Q: The target is the ferric uptake regulator, a Fur family transcriptional regulator.

Target sequence: MAVDREQFKQLLKDNGLKITNQRLLVLEALASCPDKHLTAEEIYEMVKAGYPEIGLATVYRTIQLLLELNLIDRINLDDGFVRYEIGNVGLGTAEHHHHHLICVNCGKVISFKDDLLEELEEKIMETTGFHVMDHEVKLYGRCAECGGKLIEEERN

Starting minibinder: HPHMSEEMQRMLRYFMRRYGFLRRALRGGGREERRRRLRRLIRRMAVLDYRRGFTEEEEDLFFLIIELADGLQSEEFAREMFRVVDEVLQ

Here is the predicted structure of the unmutated complex.
């Protein structure tokens, strides 16, 4: 997969991080599968292909660092694994919460951003006095592909 | 490193005395079986961290467990580790 290492080098520099091979390889592994949320072990296997001497400890410490800087995000799909993805933060901007749509048929995870919850949080504050600090939304349903299959089966 | 440092040995003794799940993961079996148990613990602790975050002590324990799992790939490290484990479990 083609990944622009110079862009990742700049990302590390902009966040005050020393440029190291293991940091670049972790970012490249996550970027190479943009529609897939990778486990730490999957990241490790991908990084080990390009840097065979790497240990799992180094991978986990790198993941922790990137999470602390909001350069990557994590999700729990309730399958016993924590999974990771490139964050929406980009080059130093922290933005809104990520929401996740989870297909109950194929397990696809779709991330989306939506400002509608800001209006709800304002109303909650106004009506109850509760100060919302954070939220996470997970919606379970069927993706477009799996929803299409259900419709076809019903026609038959 | 192929050797288990004195600091890591002290941390292993400390955490084994405090945490039964670590003692159970390290009780019995060979190098590969214990490595598999430690990797399962790593996954479970990662989920715990996702749900509520680690305390400082839990973070130290988490990375110790990962270092042990890495170290068990070395026969020499494993012999040093098993000596400490057996000492604590006796």
């Amino acid at each position: 997969m083609a990944v622009d290492r110079e862009q990742f080098k700049q990302l590390l520099k902009d966040n005050g991080l020393k440029i190291t091979n293991q940091r670049l390889l972790v970012l490249e592994a996550l970027a190479s599968c943009p529609d897939k949320h990778l486990t730490a072990e999957e990241i490790y296997e991908m990084v080990k292909a390009g840097y065979p001497e790497i240990g799992l400890a180094t991978v986990y410490r790198t993941i922790q660092l990137l999470l602390e800087l909001n350069l990557i995000d994590r999700i729990n799909l309730d399958d016993g694994f924590v999974r990771y993805e490139i964050g929406n933060v980009g080059l130093g901007t922290a933005e809104h919460h990520h929401h996740h749509l989870i297909c109950v048929n194929c397990g696809k995870v779709i991330s989306f951003k939506d400002d509608l919850l800001e209006e709800l949080e304002e109303k909650i504050m106004e009506t109850t006095g509760f100060h919302v600090m954070d939220h996470e939304v997970k919606l379970y349903g069927r993706c477009a592909e799996c929803g299409g299959k259900l419709i076809e089966e019903e026609r038959n | 490193h192929p050797h288990m440092s004195e600091e890591m040995q002290r941390m292993l003794r400390y955490f084994m005395r405090r945490y039964g799940f670590l003692r159970r993961a390290l009780r019995g079996g060979g190098r590969e079986e214990r490595r598999r148990r430690l990797r399962r613990l790593i996954r479970r602790m990662a989920v715990l961290d996702y749900r509520r975050g680690f305390t400082e002590e839990e973070e130290d324990l988490f990375f110790l467990i990962i270092e042990l799992a890495d170290g068990l790939q070395s026969e020499e490290f494993a012999r040093e580790m098993f000596r400490v484990v057996d000492e604590v479990l006796q």

A: All structures and binding effects here are computed, with none measured.

Q: What does V47R do in the binder's third helix?

A: Predicted affinity falls sharply. Val47 rests against the target's Val82, whereas the arginine variant has no reliable pose. A long, charged side chain probably fits poorly at this small nonpolar contact.

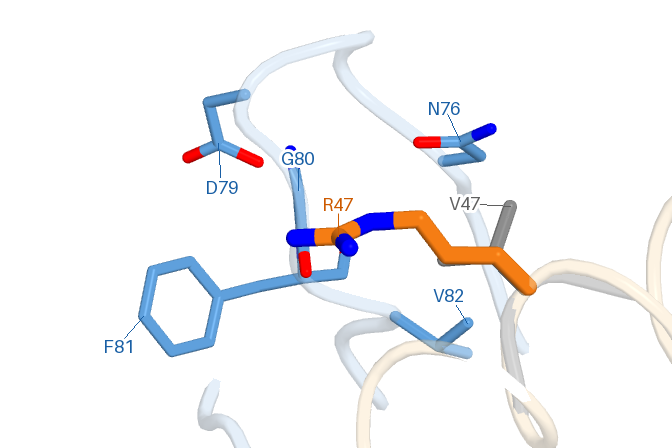
V47R overlaid on the parent's pose near target Asn76, Phe81 and Val82, with the old side chain gray, the new orange and target residues blue. Dashes in these pictures mark polar contacts in a single prediction; some don't hold up in repeat predictions, and the text doesn't count them.

Q: And D70L, in the fourth helix?

A: Computed binding goes far down. Asp70 sits against the target's Gly55 and Leu56 and hydrogen-bonds to the backbone of Leu56 and Ala57. Leucine cannot make those bonds, which may be why no dependable pose emerges.

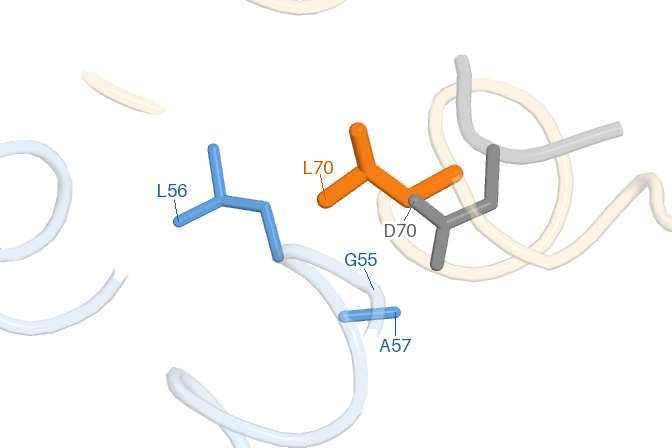
D70L beside target Gly55, Leu56 and Ala57.

Q: How does V47T fare?

A: Predicted affinity falls. Where valine packs on the target's Val82, threonine only grazes it, along with Asn76 and Gly80. The side chains are similar in size, so trading a methyl for a polar hydroxyl is the likely cost.

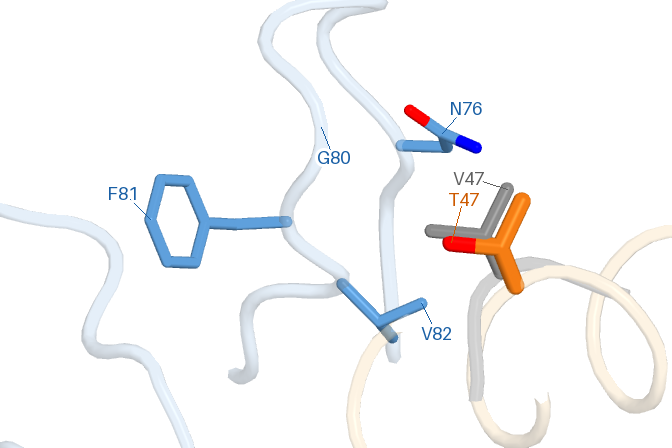
V47T with target Asn76, Gly80, Phe81 and Val82.

Q: What about R51N, in the third helix?

A: Computed binding holds about level, and the parent stays. Arg51 merely brushes the target's Asn76 and Asp78, and asparagine still brushes Asn76. This position seems peripheral.

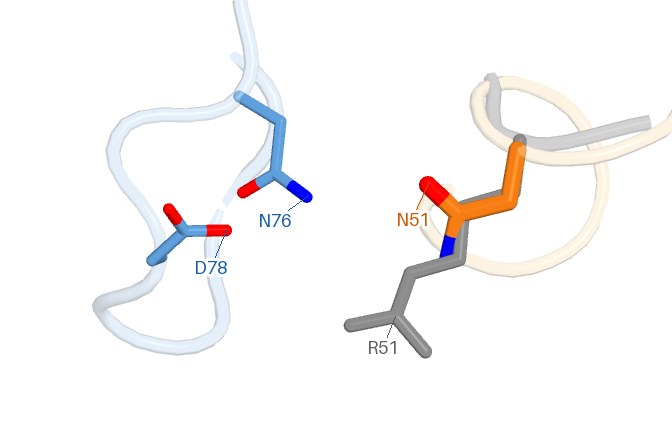
R51N near target Asn76 and Asp78.

Q: The next step pairs I42E/E67A, in the third and fourth helices.

A: There is a large fall in predicted affinity, and the pose becomes uncertain. In the parent, Ile42 packs on the target's Tyr60 and Glu67 forms a salt bridge with its Arg61. One swap puts charge into a nonpolar contact and the other removes a charge partner; either could be responsible.

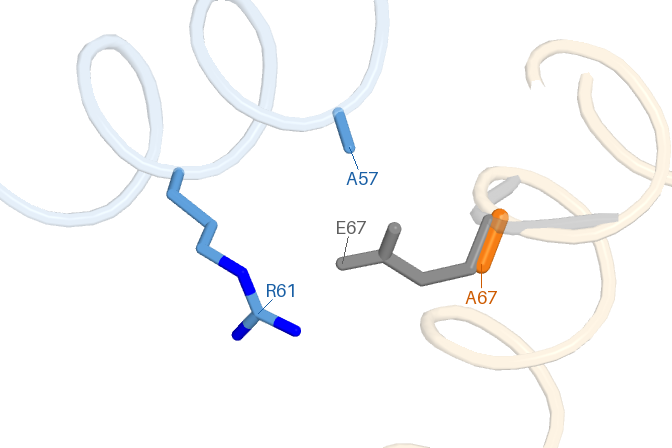
E67A overlaid on the parent's pose, with target Ala57 and Arg61.

Q: What happens with I66Y, in the fourth helix?

A: Computed binding goes down steeply. Ile66 nestles against the target's Leu56, Ala57 and Tyr60, but with tyrosine the binder cannot be placed with confidence. The ring is probably too bulky for that space.

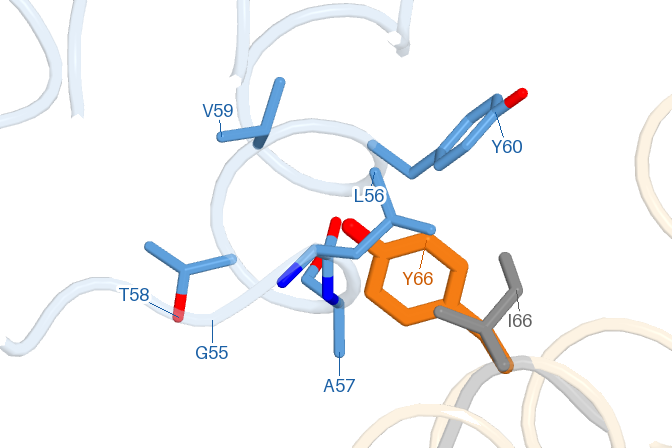
I66Y overlaid on the parent's pose, beside target residues Gly55 through Tyr60.

Q: And D49R, in the third helix?

A: Predicted affinity falls. Asp49 forms a salt bridge with the target's Arg74, while arginine hydrogen-bonds to its Gln64 instead. The binder's Val47 gains packing on target Phe81, but its Ala46 loses target Val82 and its Glu59 loses the bond to Gln64. Placing like charge near Arg74 plausibly unsettles the fit.

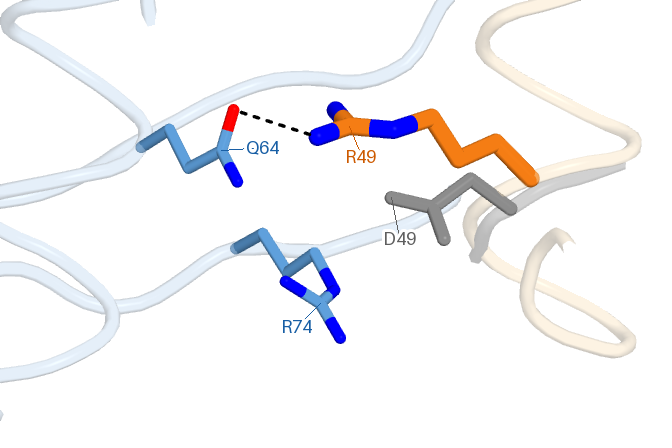
D49R with target Gln64 and Arg74.

Q: What does I66L do?

A: Predicted affinity rises, and this variant becomes the parent. Leucine meets the same target residues as isoleucine: Leu56, Ala57 and Tyr60. The contacts alone don't explain the gain, though leucine's different branching may fit better, and it generally favors helices.

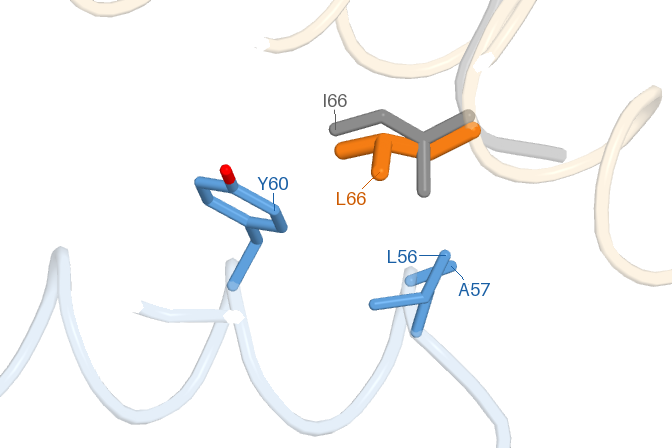
I66L against target Leu56, Ala57 and Tyr60.

Q: How about Y50N, in the third helix?

A: Computed binding goes down by a wide margin. Tyr50 lies across the target's Arg74, Ile75, Asn76 and Val82 and hydrogen-bonds to Glu136; asparagine retains only Arg74. The binder's Asp49 also loses its salt bridge to that arginine. New links from binder Arg35 and Arg39 to target Tyr44 and Glu45, respectively, apparently cannot make up for this.

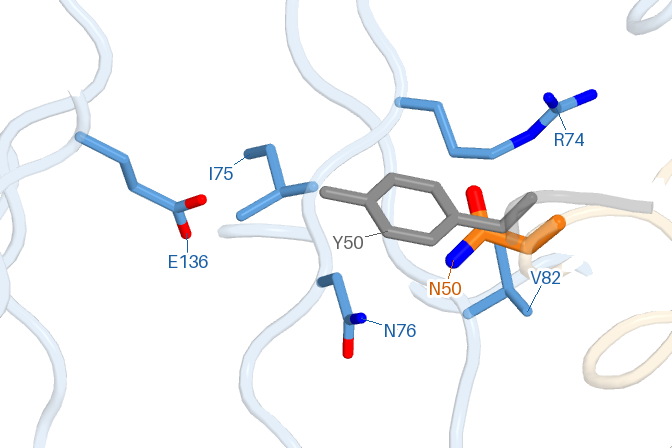
Y50N with target Arg74, Ile75, Asn76, Val82 and Glu136.

Q: What comes of E67H?

A: Predicted affinity falls a long way. In this parent Glu67 packs on the target's Ala57, and histidine does too, so the contacts leave the result unexplained. Losing negative charge near the target's Arg61 is one possibility.

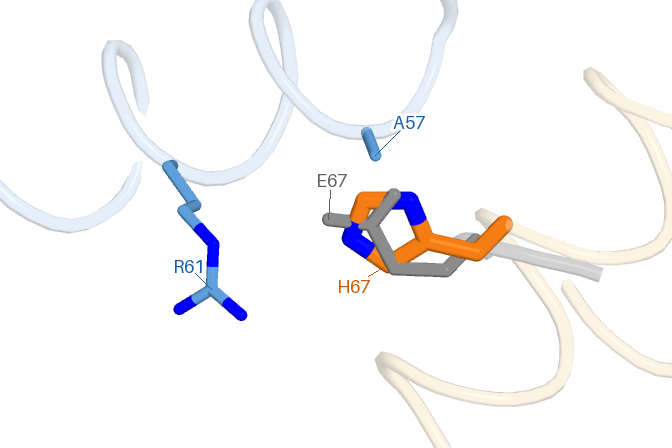
E67H near target Ala57 and Arg61.

Q: And R39E/Y50A, both in the third helix?

A: Computed binding goes far down, with no trustworthy pose. Arg39 forms a salt bridge with the target's Glu41, which glutamate would be expected to repel. Alanine also gives up the ring and hydroxyl with which Tyr50 engages the target. This step cannot separate the two effects.

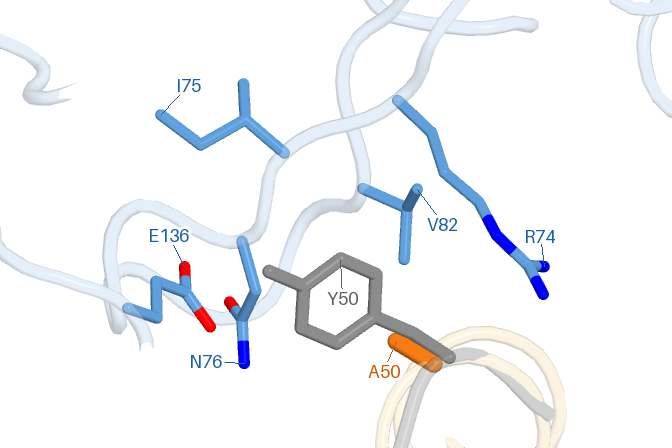
Y50A overlaid on the parent's pose, with target Arg74, Ile75, Asn76, Val82 and Glu136.

Q: What about R39Y/E59Q, in the third and fourth helices?

A: Computed binding goes up, so both swaps join I66L in the parent. Tyr39 exchanges arginine's salt bridge with the target's Glu41 for packing on Glu41 and Leu56. Gln59 keeps glutamate's hydrogen bond to the target's Gln64 while shedding the charge. The added packing may help, but neither swap is tested alone.

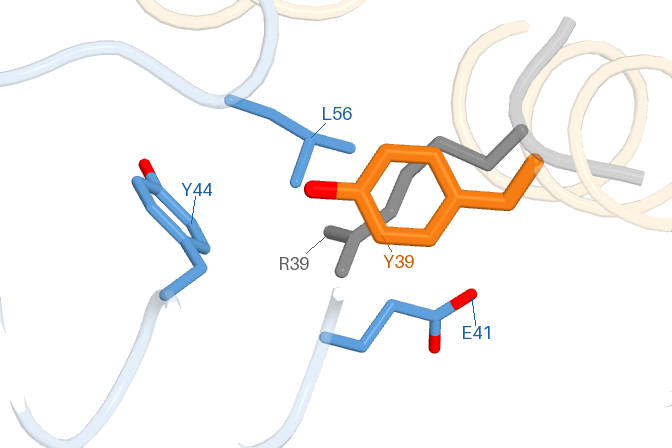
R39Y with target Glu41, Tyr44 and Leu56.

Q: How does D70N turn out?

A: Predicted affinity falls heavily, and no convincing pose remains. Asparagine resembles aspartate in shape but is neutral, with a hydrogen-bond donor replacing an acceptor. Together with the leucine result, this suggests that the target's backbone at Leu56 and Ala57 favors a carboxylate.

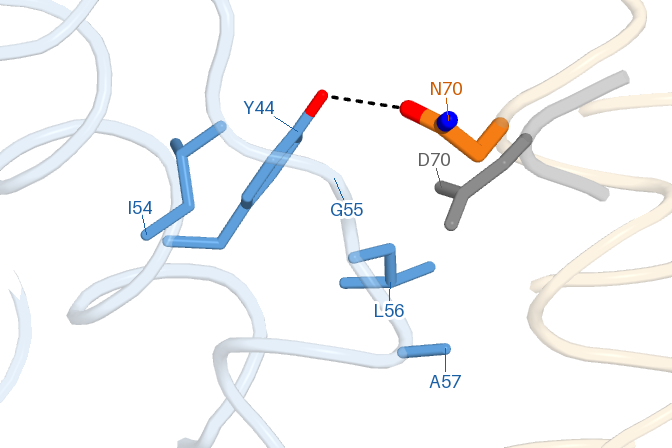
D70N near target Tyr44, Ile54, Gly55, Leu56 and Ala57.

Q: What does Y50H/E67D do?

A: Computed binding goes down. His50 packs on the target's Arg74 and Asn76 and hydrogen-bonds to Arg74, but lacks tyrosine's reach to Ile75, Val82 and Glu136. Glu67 in this parent packs on target Ala57 and forms a salt bridge with Arg61; the shorter aspartate scarcely reaches either. Binder Val47 gains packing on target Val82, while binder Tyr39 loses it on Glu41. Either shortened side chain could account for the decline.

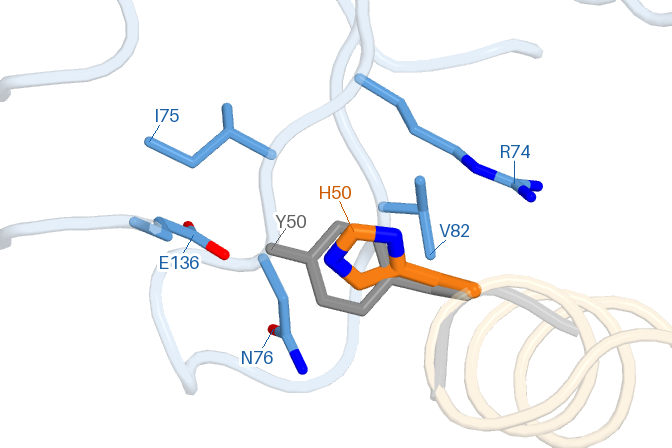
Y50H with target Arg74, Ile75, Asn76, Val82 and Glu136.

Q: And F63E, in the fourth helix?

A: The fall in predicted affinity is large. Phe63 packs against the target's Tyr60, Arg61 and Gln64, whereas glutamate finds no lasting contact, and binder Glu67 slips off target Ala57. Even with Arg61 nearby, an acid seems a poor substitute for a broad nonpolar ring.

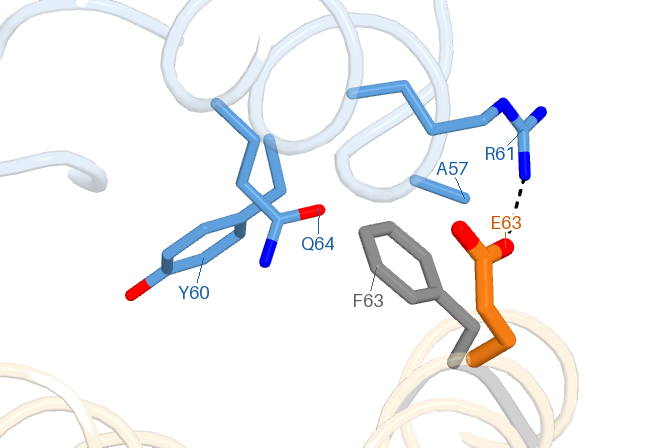
F63E with target Ala57, Tyr60, Arg61 and Gln64.

Q: What happens with E67M?

A: Computed binding goes down. Methionine loses glutamate's salt bridge to the target's Arg61 and only skims Ala57, and binder Tyr50 no longer packs on target Val82. Taken with the other swaps here, this suggests that both glutamate's charge and its reach matter.

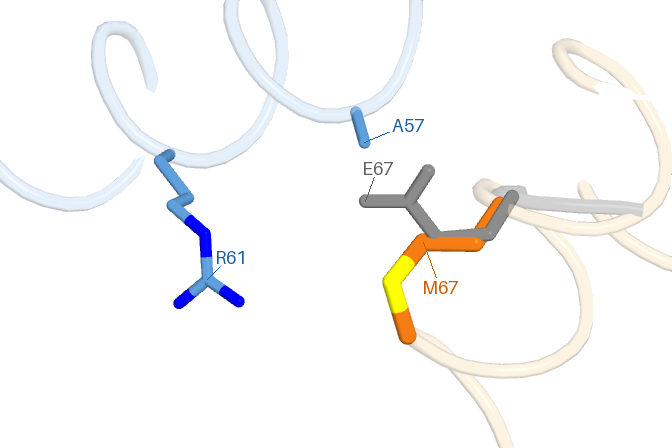
E67M near target Ala57 and Arg61.

Q: Which design comes out best overall?

A: The one carrying R39Y/E59Q/I66L. Its predicted affinity rises far above the starting design's, and its interface is modelled with confidence.

Final sequence: HPHMSEEMQRMLRYFMRRYGFLRRALRGGGREERRRRLYRLIRRMAVLDYRRGFTEEEQDLFFLILELADGLQSEEFAREMFRVVDEVLQ

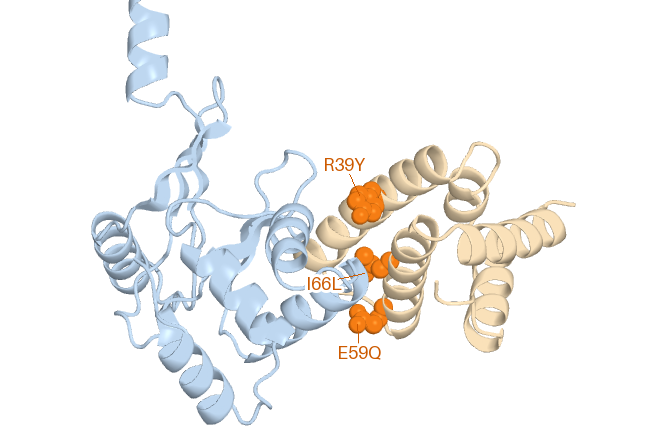
The final complex, with the target pale blue, the binder pale orange and side chains that differ from the start as orange spheres.

Q: What does this target want from a binder?

A: The predictions favor a nonpolar core against the target helix bearing Leu56, Ala57 and Tyr60, supplied by the binder's Ile42, Phe62, Phe63 and Leu66. Position 66 does best with leucine among the residues tried, and position 63 appears to need its ring. On the target's strands, they favor binder Tyr50, which combines broad packing with a hydrogen bond to Glu136.

Around that core they favor precisely placed binder acids: Asp70 at the target's Leu56 and Ala57 backbone, Glu67 by its Arg61, and Asp49 by its Arg74. Binder Tyr39 and Gln59 are favored as a pair. Binder Arg43 bridges to target Glu41 and packs on Phe81, though no step tests it, and position 51 tolerates asparagine.

On the binder, the predictions argue against polar or charged replacements for Val47, an acid at 63, a bulky ring at 66, smaller side chains at 50 and reversed charge at 49. They also disfavor every replacement tried for Asp70 and Glu67, even close chemical relatives.